# Mutating a minibinder against an ArsR family regulator

The target was an ArsR family transcriptional regulator from Desulfarculaceae.

Target sequence: MMHPLELAKISKCLSVETRIRLLRLIKDQSLCVGALAKRLGITPGAVSQHLRVLKAADLIIPEKRGYFMHYQINQRVIDRWVCSLSQAFGREAGREYGERIFPISLDSKGEKNV

Starting binder: SNFFDLLSDEKIDELAAALPGVYDAYVNPDEETAKKHKKKLRKFFKKNPELIESDEALKKVFLD

Predicted structure:
Amino acid sequence: MMHPLELAKISKCLSVETRIRLLRLIKDQSLCVGALAKRLGITPGAVSQHLRVLKAADLIIPEKRGYFMHYQINQRVIDRWVCSLSQAFGREAGREYGERIFPISLDSKGEKNV
Amino acid sequence: SNFFDLLSDEKIDELAAALPGVYDAYVNPDEETAKKHKKKLRKFFKKNPELIESDEALKKVFLD
Repeated sequence: MMHPLELAKISKCLSVETRIRLLRLIKDQSLCVGALAKRLGITPGAVSQHLRVLKAADLIIPEKRGYFMHYQINQRVIDRWVCSLSQAFGREAGREYGERIFPISLDSKGEKNV
Repeated sequence: SNFFDLLSDEKIDELAAALPGVYDAYVNPDEETAKKHKKKLRKFFKKNPELIESDEALKKVFLD
């Protein structure tokens, strides 16, 4: 389980679609900033800024390969983030927002007849 | 990972739109705003159950 602040920071980082697309691109391939920029249709400077944010959130790991920086997904952090999403919106999240408002009470009254 | 492997371009846009609520729920004490954002992420996973199919805890929270 991830600390609530870390959960919030990573979720904010991933609230920008370009950063999710970067993670998809570097998942299977070792690409430099220039190649990433070309694939995404944005400037290399914009890619570098997004990568800095992803690195600060520990979502990627930089690796030097000759003259170019390459990036790997930090799968451990991503898996922890996915698993921890229930923490924000499950029974514990209901306690944070007040039990009478969040419909995670025991029976949930069933249907989405709301 | 399997999570990102299942994300089409359309799903990326939807996920990115749903995730600000996690941050806002943490930093904002406004109960109504937080409830609205929480509902967004639930809606996303109800539309995309395959993303959490292998996680029983997430299925209980998001899919009922």

Every structure and binding effect described here was predicted by computation, and none was measured.

1. The first mutant was L6K/A57Q. Binder L6, in the opening loop, had no lasting contact with the target, and A57, in helix 3, only grazed target S86. Computed binding went up, and this mutant became the baseline. K6 and Q57 touched no more than their predecessors, but binder F4 now reached target W81, and D9 gained a backbone hydrogen bond with target R21. The benefit may have been indirect, perhaps from a better-seated opening loop.

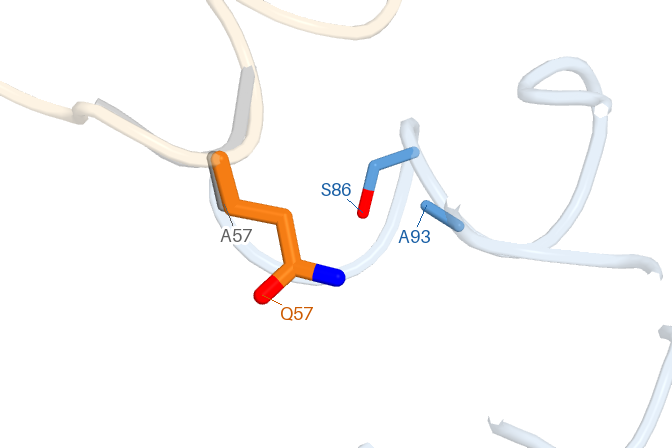
A57Q near target S86 and A93, with the old binder laid onto the new pose, the old side chain in gray, the new one in orange and target residues in blue. These views use one predicted model apiece and draw its polar contacts as dashes; the text follows the consensus of the predictions, so the two can differ.

2. D9P changed a helix 1 aspartate that formed salt bridges with target R21 and R24, plus the backbone hydrogen bond with R21. The mutant ranked about the same, so the baseline stayed. Proline only brushed those arginines. Either the salt bridges were worth little, or proline, which often suits the start of a helix, made up for their loss.

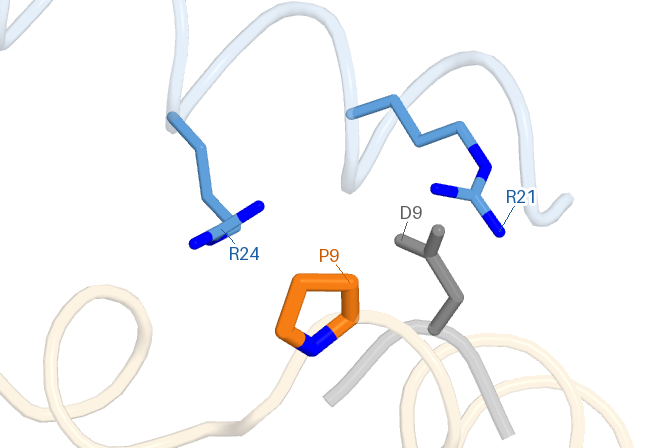
D9P beside target R21 and R24.

3. E31T replaced a helix 2 glutamate with no steady hold on the target. Computed binding was essentially unchanged, and the mutation was not kept. Threonine also stayed clear of the target. Elsewhere, binder A25 picked up target A88 while Y26 let go of target A8, an apparently even trade.

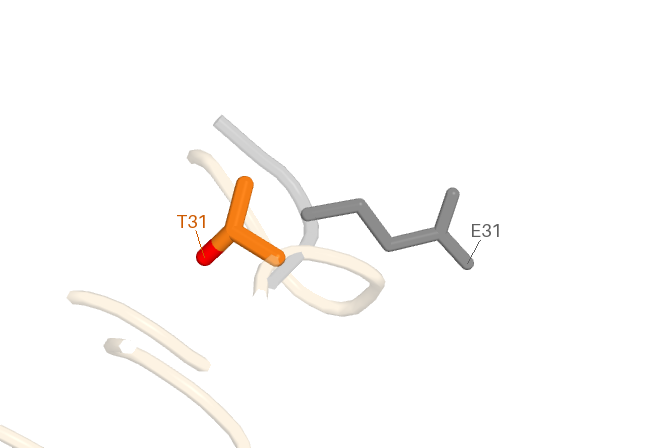
E31T, with no target residue close enough to be drawn.

4. N2S/P29G altered two binder loops. N2 lay at the edge of target K27, I73 and Q75, while P29, between helices 1 and 2, made no regular contact. The modelled interaction got far weaker, and the pair was dropped. S2 skimmed only target K27, and G29 skimmed I104. Binder F4 lost target W81, and F45 lost target L85. Swapping rigid proline for flexible glycine may have loosened the fold, though the mutations were not separated.

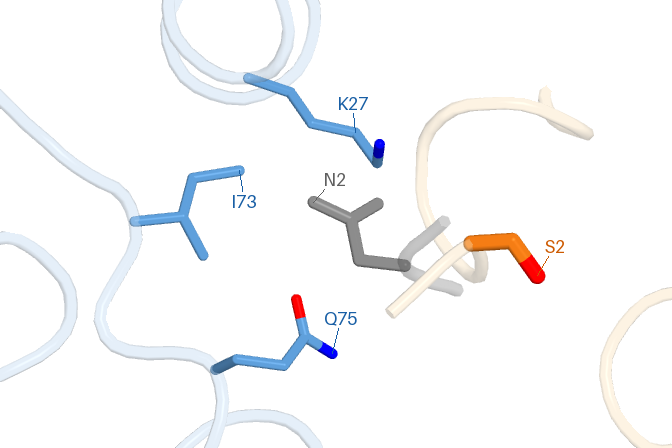
N2S with target K27, I73 and Q75.

5. A17K/I52V involved A17 in helix 1 and I52 in the loop before helix 3, neither in steady contact with the target. The mutant ranked worse and was set aside. The new residues stayed off the target too, yet the binder shifted, losing D9's backbone hydrogen bond with target R21 and L58's contact with target L85. Direct contacts did not explain why it moved.

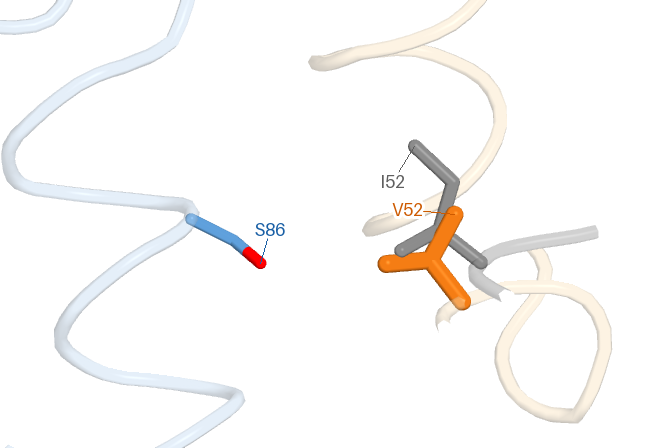
I52V near target S86.

6. D13E lengthened a helix 1 acid that paired with target R21 and lay against the like-charged target E17. The modelled interaction held about level, leaving the baseline in place. E13 remained against E17 but lost the salt bridge, which suggested that this charge pair contributed little.

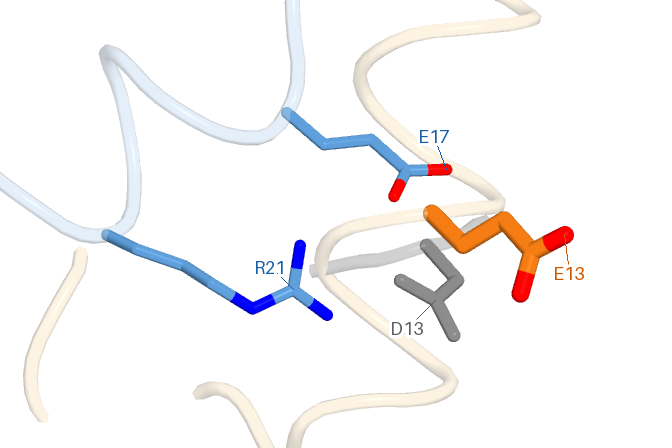
D13E with target E17 and R21.

7. In F3L/I12Y, the outgoing F3 of the opening loop rested on target W81 and V82, and I12 of helix 1 sat among target E17, I20, R21 and R24. The pair was predicted to impair binding greatly and was discarded. L3 kept only W81, while Y12 retained its neighbours and hydrogen-bonded to R24. The binder shifted: S1 and A16 found new contacts, but D13 lost its salt bridge with target R21, and both F45 and F62 left target L85. The bulky tyrosine, the smaller leucine or both may have upset the hydrophobic fit.

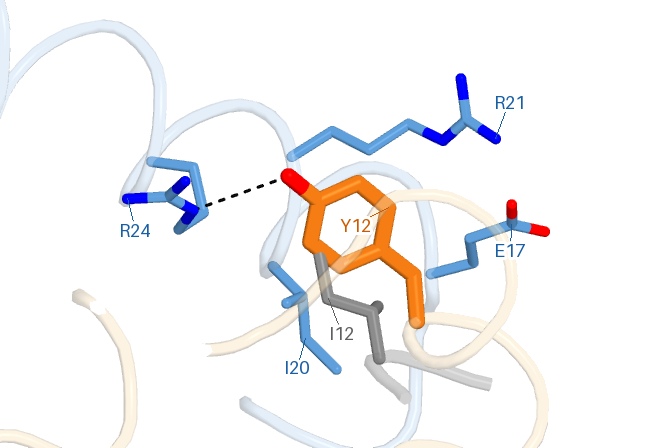
I12Y among target E17, I20, R21 and R24.

8. D9W/V61M replaced the aspartate paired with target R21 and R24, and a helix 3 valine lying against target S86 and F89. Computed binding went down, so neither mutation was kept. W9 lay across target R21, R24 and L25. M61 left F89 but kept S86 and made a backbone hydrogen bond with target R91. Binder F62 gained target G90, but D5, I12 and L58 lost target K27, R24 and L85, respectively. Since proline had been tolerated at position 9, added bulk at either site seemed a likelier cause than lost charge.

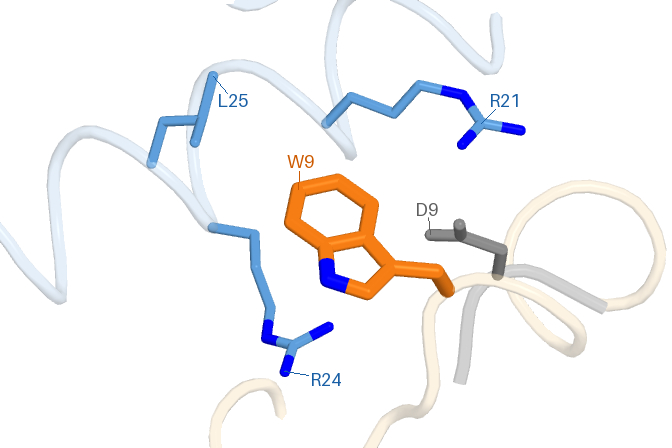
D9W with target R21, R24 and L25.

9. D9E/L19H made two changes in helix 1, at the aspartate facing target R21 and R24 and at a leucine nestled against target L14, S15 and W81. The mutant ranked far worse and was abandoned. It could not be placed reliably on the target, so its contacts were unknown. D9E preserved the charge at a site that had accepted proline, making L19H the stronger suspect: a polar ring would be a poor match for that largely hydrophobic patch.

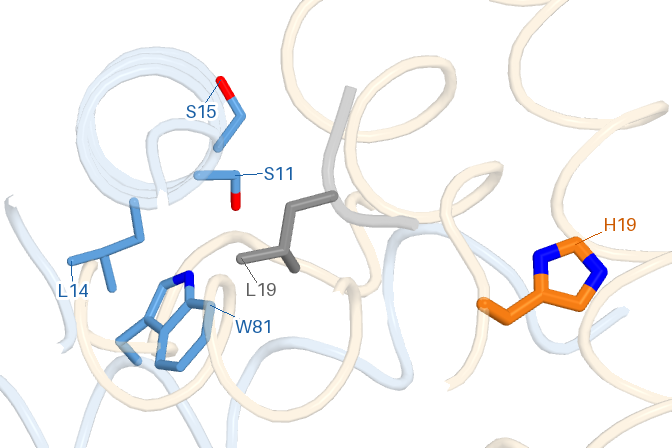
L19H with target S11, L14, S15 and W81, the mutant laid onto the earlier design's pose.

10. R42K swapped one positive side chain for another in helix 2, where the arginine just reached target F89. Computed binding hardly moved, and the baseline stood. Lysine lightly touched target E92 instead, and binder L58 lost target L85. Position 42 appeared peripheral enough to take either residue.

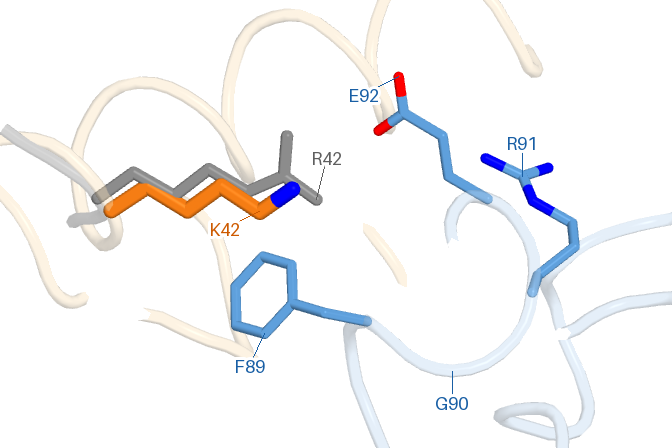
R42K near target F89, G90, R91 and E92.

11. K38G removed a helix 2 lysine that leaned on target F89 and F102. The modelled interaction got stronger, and the mutant became the new baseline, carrying L6K/A57Q with it. G38 had only a faint contact with F89. Glycine usually destabilizes a helix, and lost contact alone could not explain the gain. Possibly the long, charged lysine had crowded the target's aromatic rings.

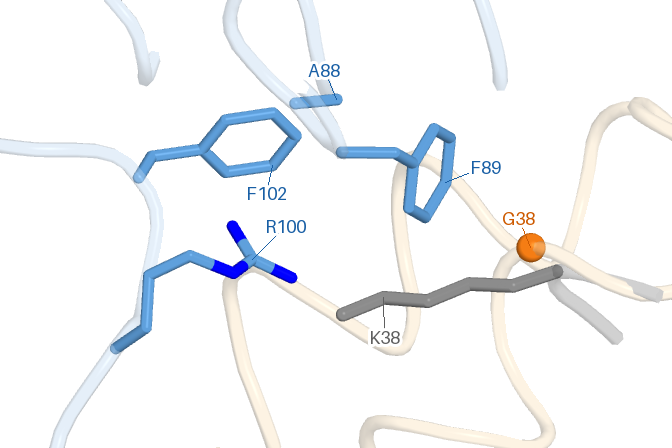
K38G with target A88, F89, R100 and F102.

12. Y26W/V61I enlarged two binder side chains. Y26, in helix 1, covered target P4, L5, A8 and F102, and V61 met target S86, F89 and G90. This combination was predicted to impair binding and went no further. W26 lost F102, and I61 kept only S86. Both larger residues touched less of the target, suggesting that the originals fitted better, though either could have caused the decline.

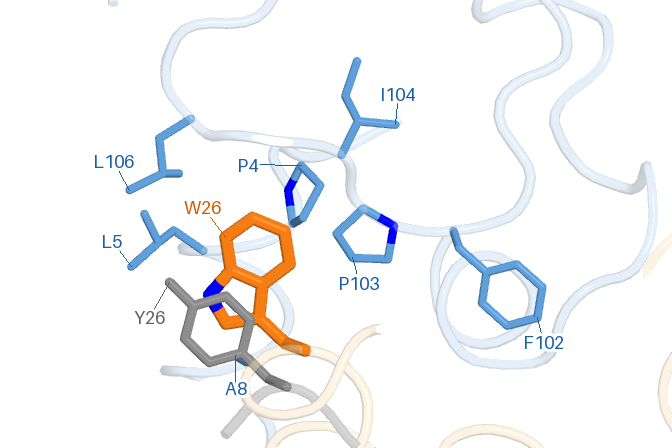
Y26W with target P4, L5, A8 and F102 among its neighbours.

13. Q57A restored the original alanine in helix 3, where glutamine had been grazing target S86. The mutant ranked level with the baseline, which kept Q57. Alanine made the same marginal contact. This pointed to L6K as the likelier source of the first mutant's gain, although the comparison now included G38.

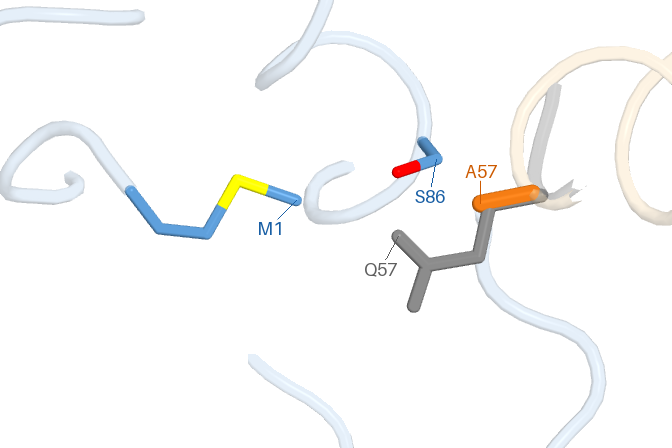
Q57A with target M1 and S86.

14. N2S/E31T combined two earlier mutations. In this baseline, binder N2 lay against target K27 and hydrogen-bonded to Q75, while E31 touched target G98. Computed binding fell, and the baseline was retained. S2 kept K27 but lost the hydrogen bond, T31 lost G98, and binder V22 came away from target F89. Serine was probably too short to reach Q75. E31T had been neutral before, but it now had a contact to lose, so it could not be cleared.

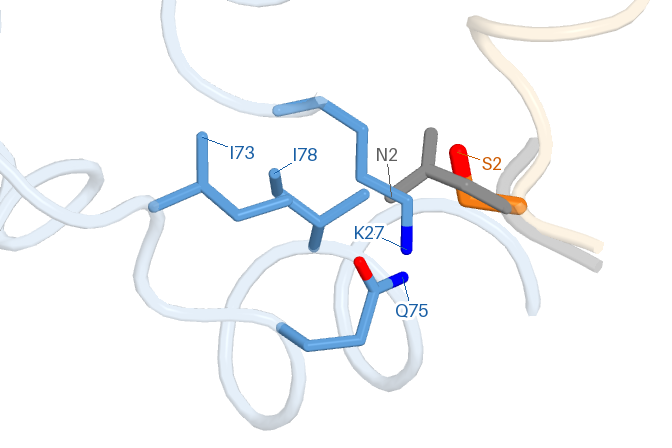
N2S with target K27, I73, Q75 and I78.

15. P29G/G38K replaced the loop proline, still without a steady target contact, and returned lysine to the helix 2 position where glycine skimmed target F89. The mutant ranked far worse and was not carried forward. K38 pressed against F89 and hydrogen-bonded to its backbone, and G29 brushed target F102. Binder Y26 gained target L7, while F4 lost target W81. Undoing K38G probably accounted for part of the drop. Both mutants containing P29G had now fallen steeply, hinting that proline helped shape the binder.

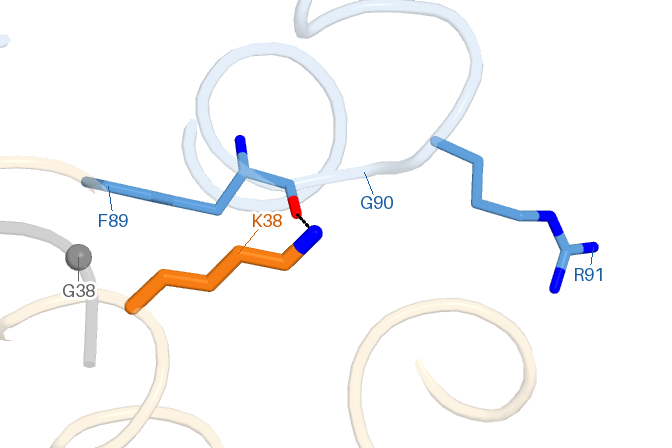
G38K with target F89, G90 and R91.

16. D13E/F62H changed the aspartate near target E17 and R21, along with a helix 3 phenylalanine seated on target L85 and F89. The modelled interaction weakened, and the pair was left behind. E13 again lost the salt bridge. H62 left its hydrophobic partners and only grazed target R76. The binder shifted, and although F4, V22 and R42 gained contacts, L58 lost target V82, L85 and S86. With D13E neutral on the earlier baseline, the polar histidine was the likelier cause.

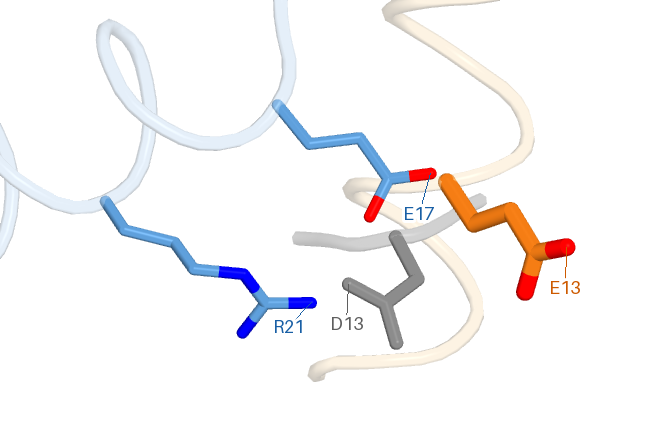
D13E beside target E17 and R21.

17. E14K/G38K reversed the charge of a helix 1 residue with no lasting target contact, and put lysine in place of the glycine near target F89. Computed binding dropped, so the baseline remained. K14 stayed off the target, and K38 only brushed target F89 and L106. In the shifted pose, binder L58 lost target L85, and V61 lost target S86 and F89. Restoring lysine 38 could have been enough to explain this, leaving the effect of E14K unknown.

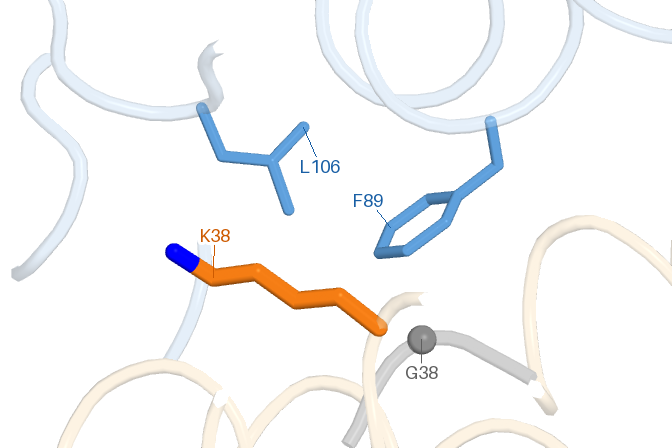
G38K with target F89 and L106, the old binder laid onto the new pose.

18. D55N neutralized an aspartate in the loop leading into helix 3, at the fringe of target C83. It was predicted to impair binding and was not adopted. Asparagine made the same light contact, while binder V61 lost target F89 and F62 gained target S86. Aspartate often stabilizes the start of a helix, so removing its charge may have altered how helix 3 sat.

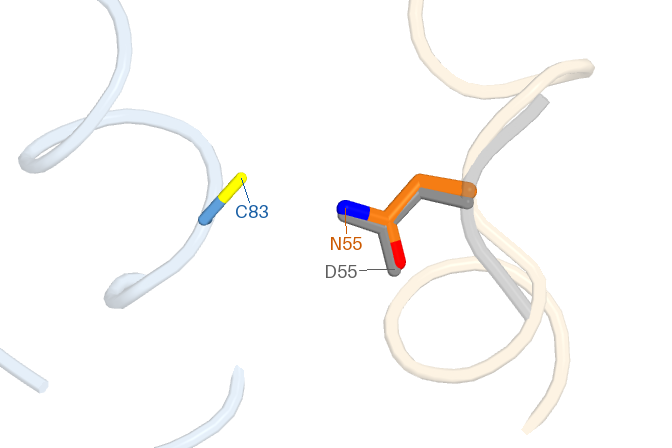
D55N beside target C83.

The best design overall was mutant 11, carrying L6K/K38G/A57Q. It ranked far better than the starting binder, and its interface was predicted with confidence.

Final binder: SNFFDKLSDEKIDELAAALPGVYDAYVNPDEETAKKHGKKLRKFFKKNPELIESDEQLKKVFLD

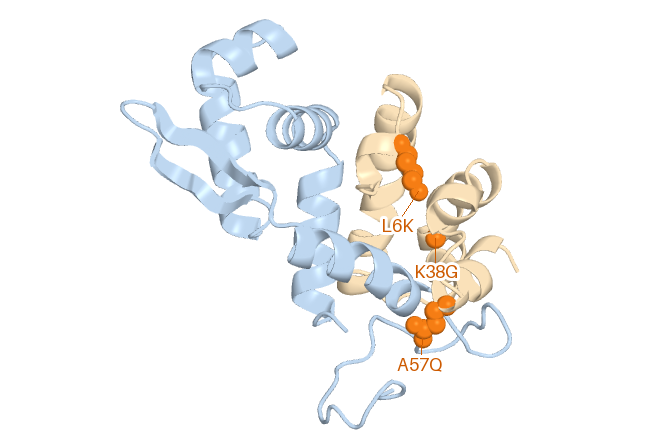
The whole final complex, with the target in pale blue, the binder in pale orange and the side chains that differ from the start as orange spheres.

The predictions favored a broad hydrophobic interface. Binder F3 covered target W81 and V82, and F4 met target L14, I20, L23, I78 and W81. Along helix 1, I12 and L15 lay against target I20, L19 against target L14 and W81, and V22, Y23 and Y26 along the target's first helix. Binder L41, F45, L58, V61 and F62 gathered around target L85 and F89. The models preferred the existing aromatic residues at 3, 26 and 62 and aliphatic ones at 12, 19 and 61. Mutants with extra bulk at 12, 26 or 61, or histidine at 19 or 62, ranked worse, though each carried a second mutation.

At the polar edge, binder N2 hydrogen-bonded to target Q75, D5 paired with target K27, and D9 and D13 paired with target R21, with D9 also reaching R24. The salt bridges at 9 and 13 could each be lost with little predicted cost, whereas mutants with serine at 2 ranked worse.

The predictions also favored glycine over lysine at binder position 38, aspartate over asparagine at 55 and, less directly, lysine at 6 and proline at 29. Above all, they argued against crowding the hydrophobic contacts or making them polar, and against assuming that a residue off the interface was free to change.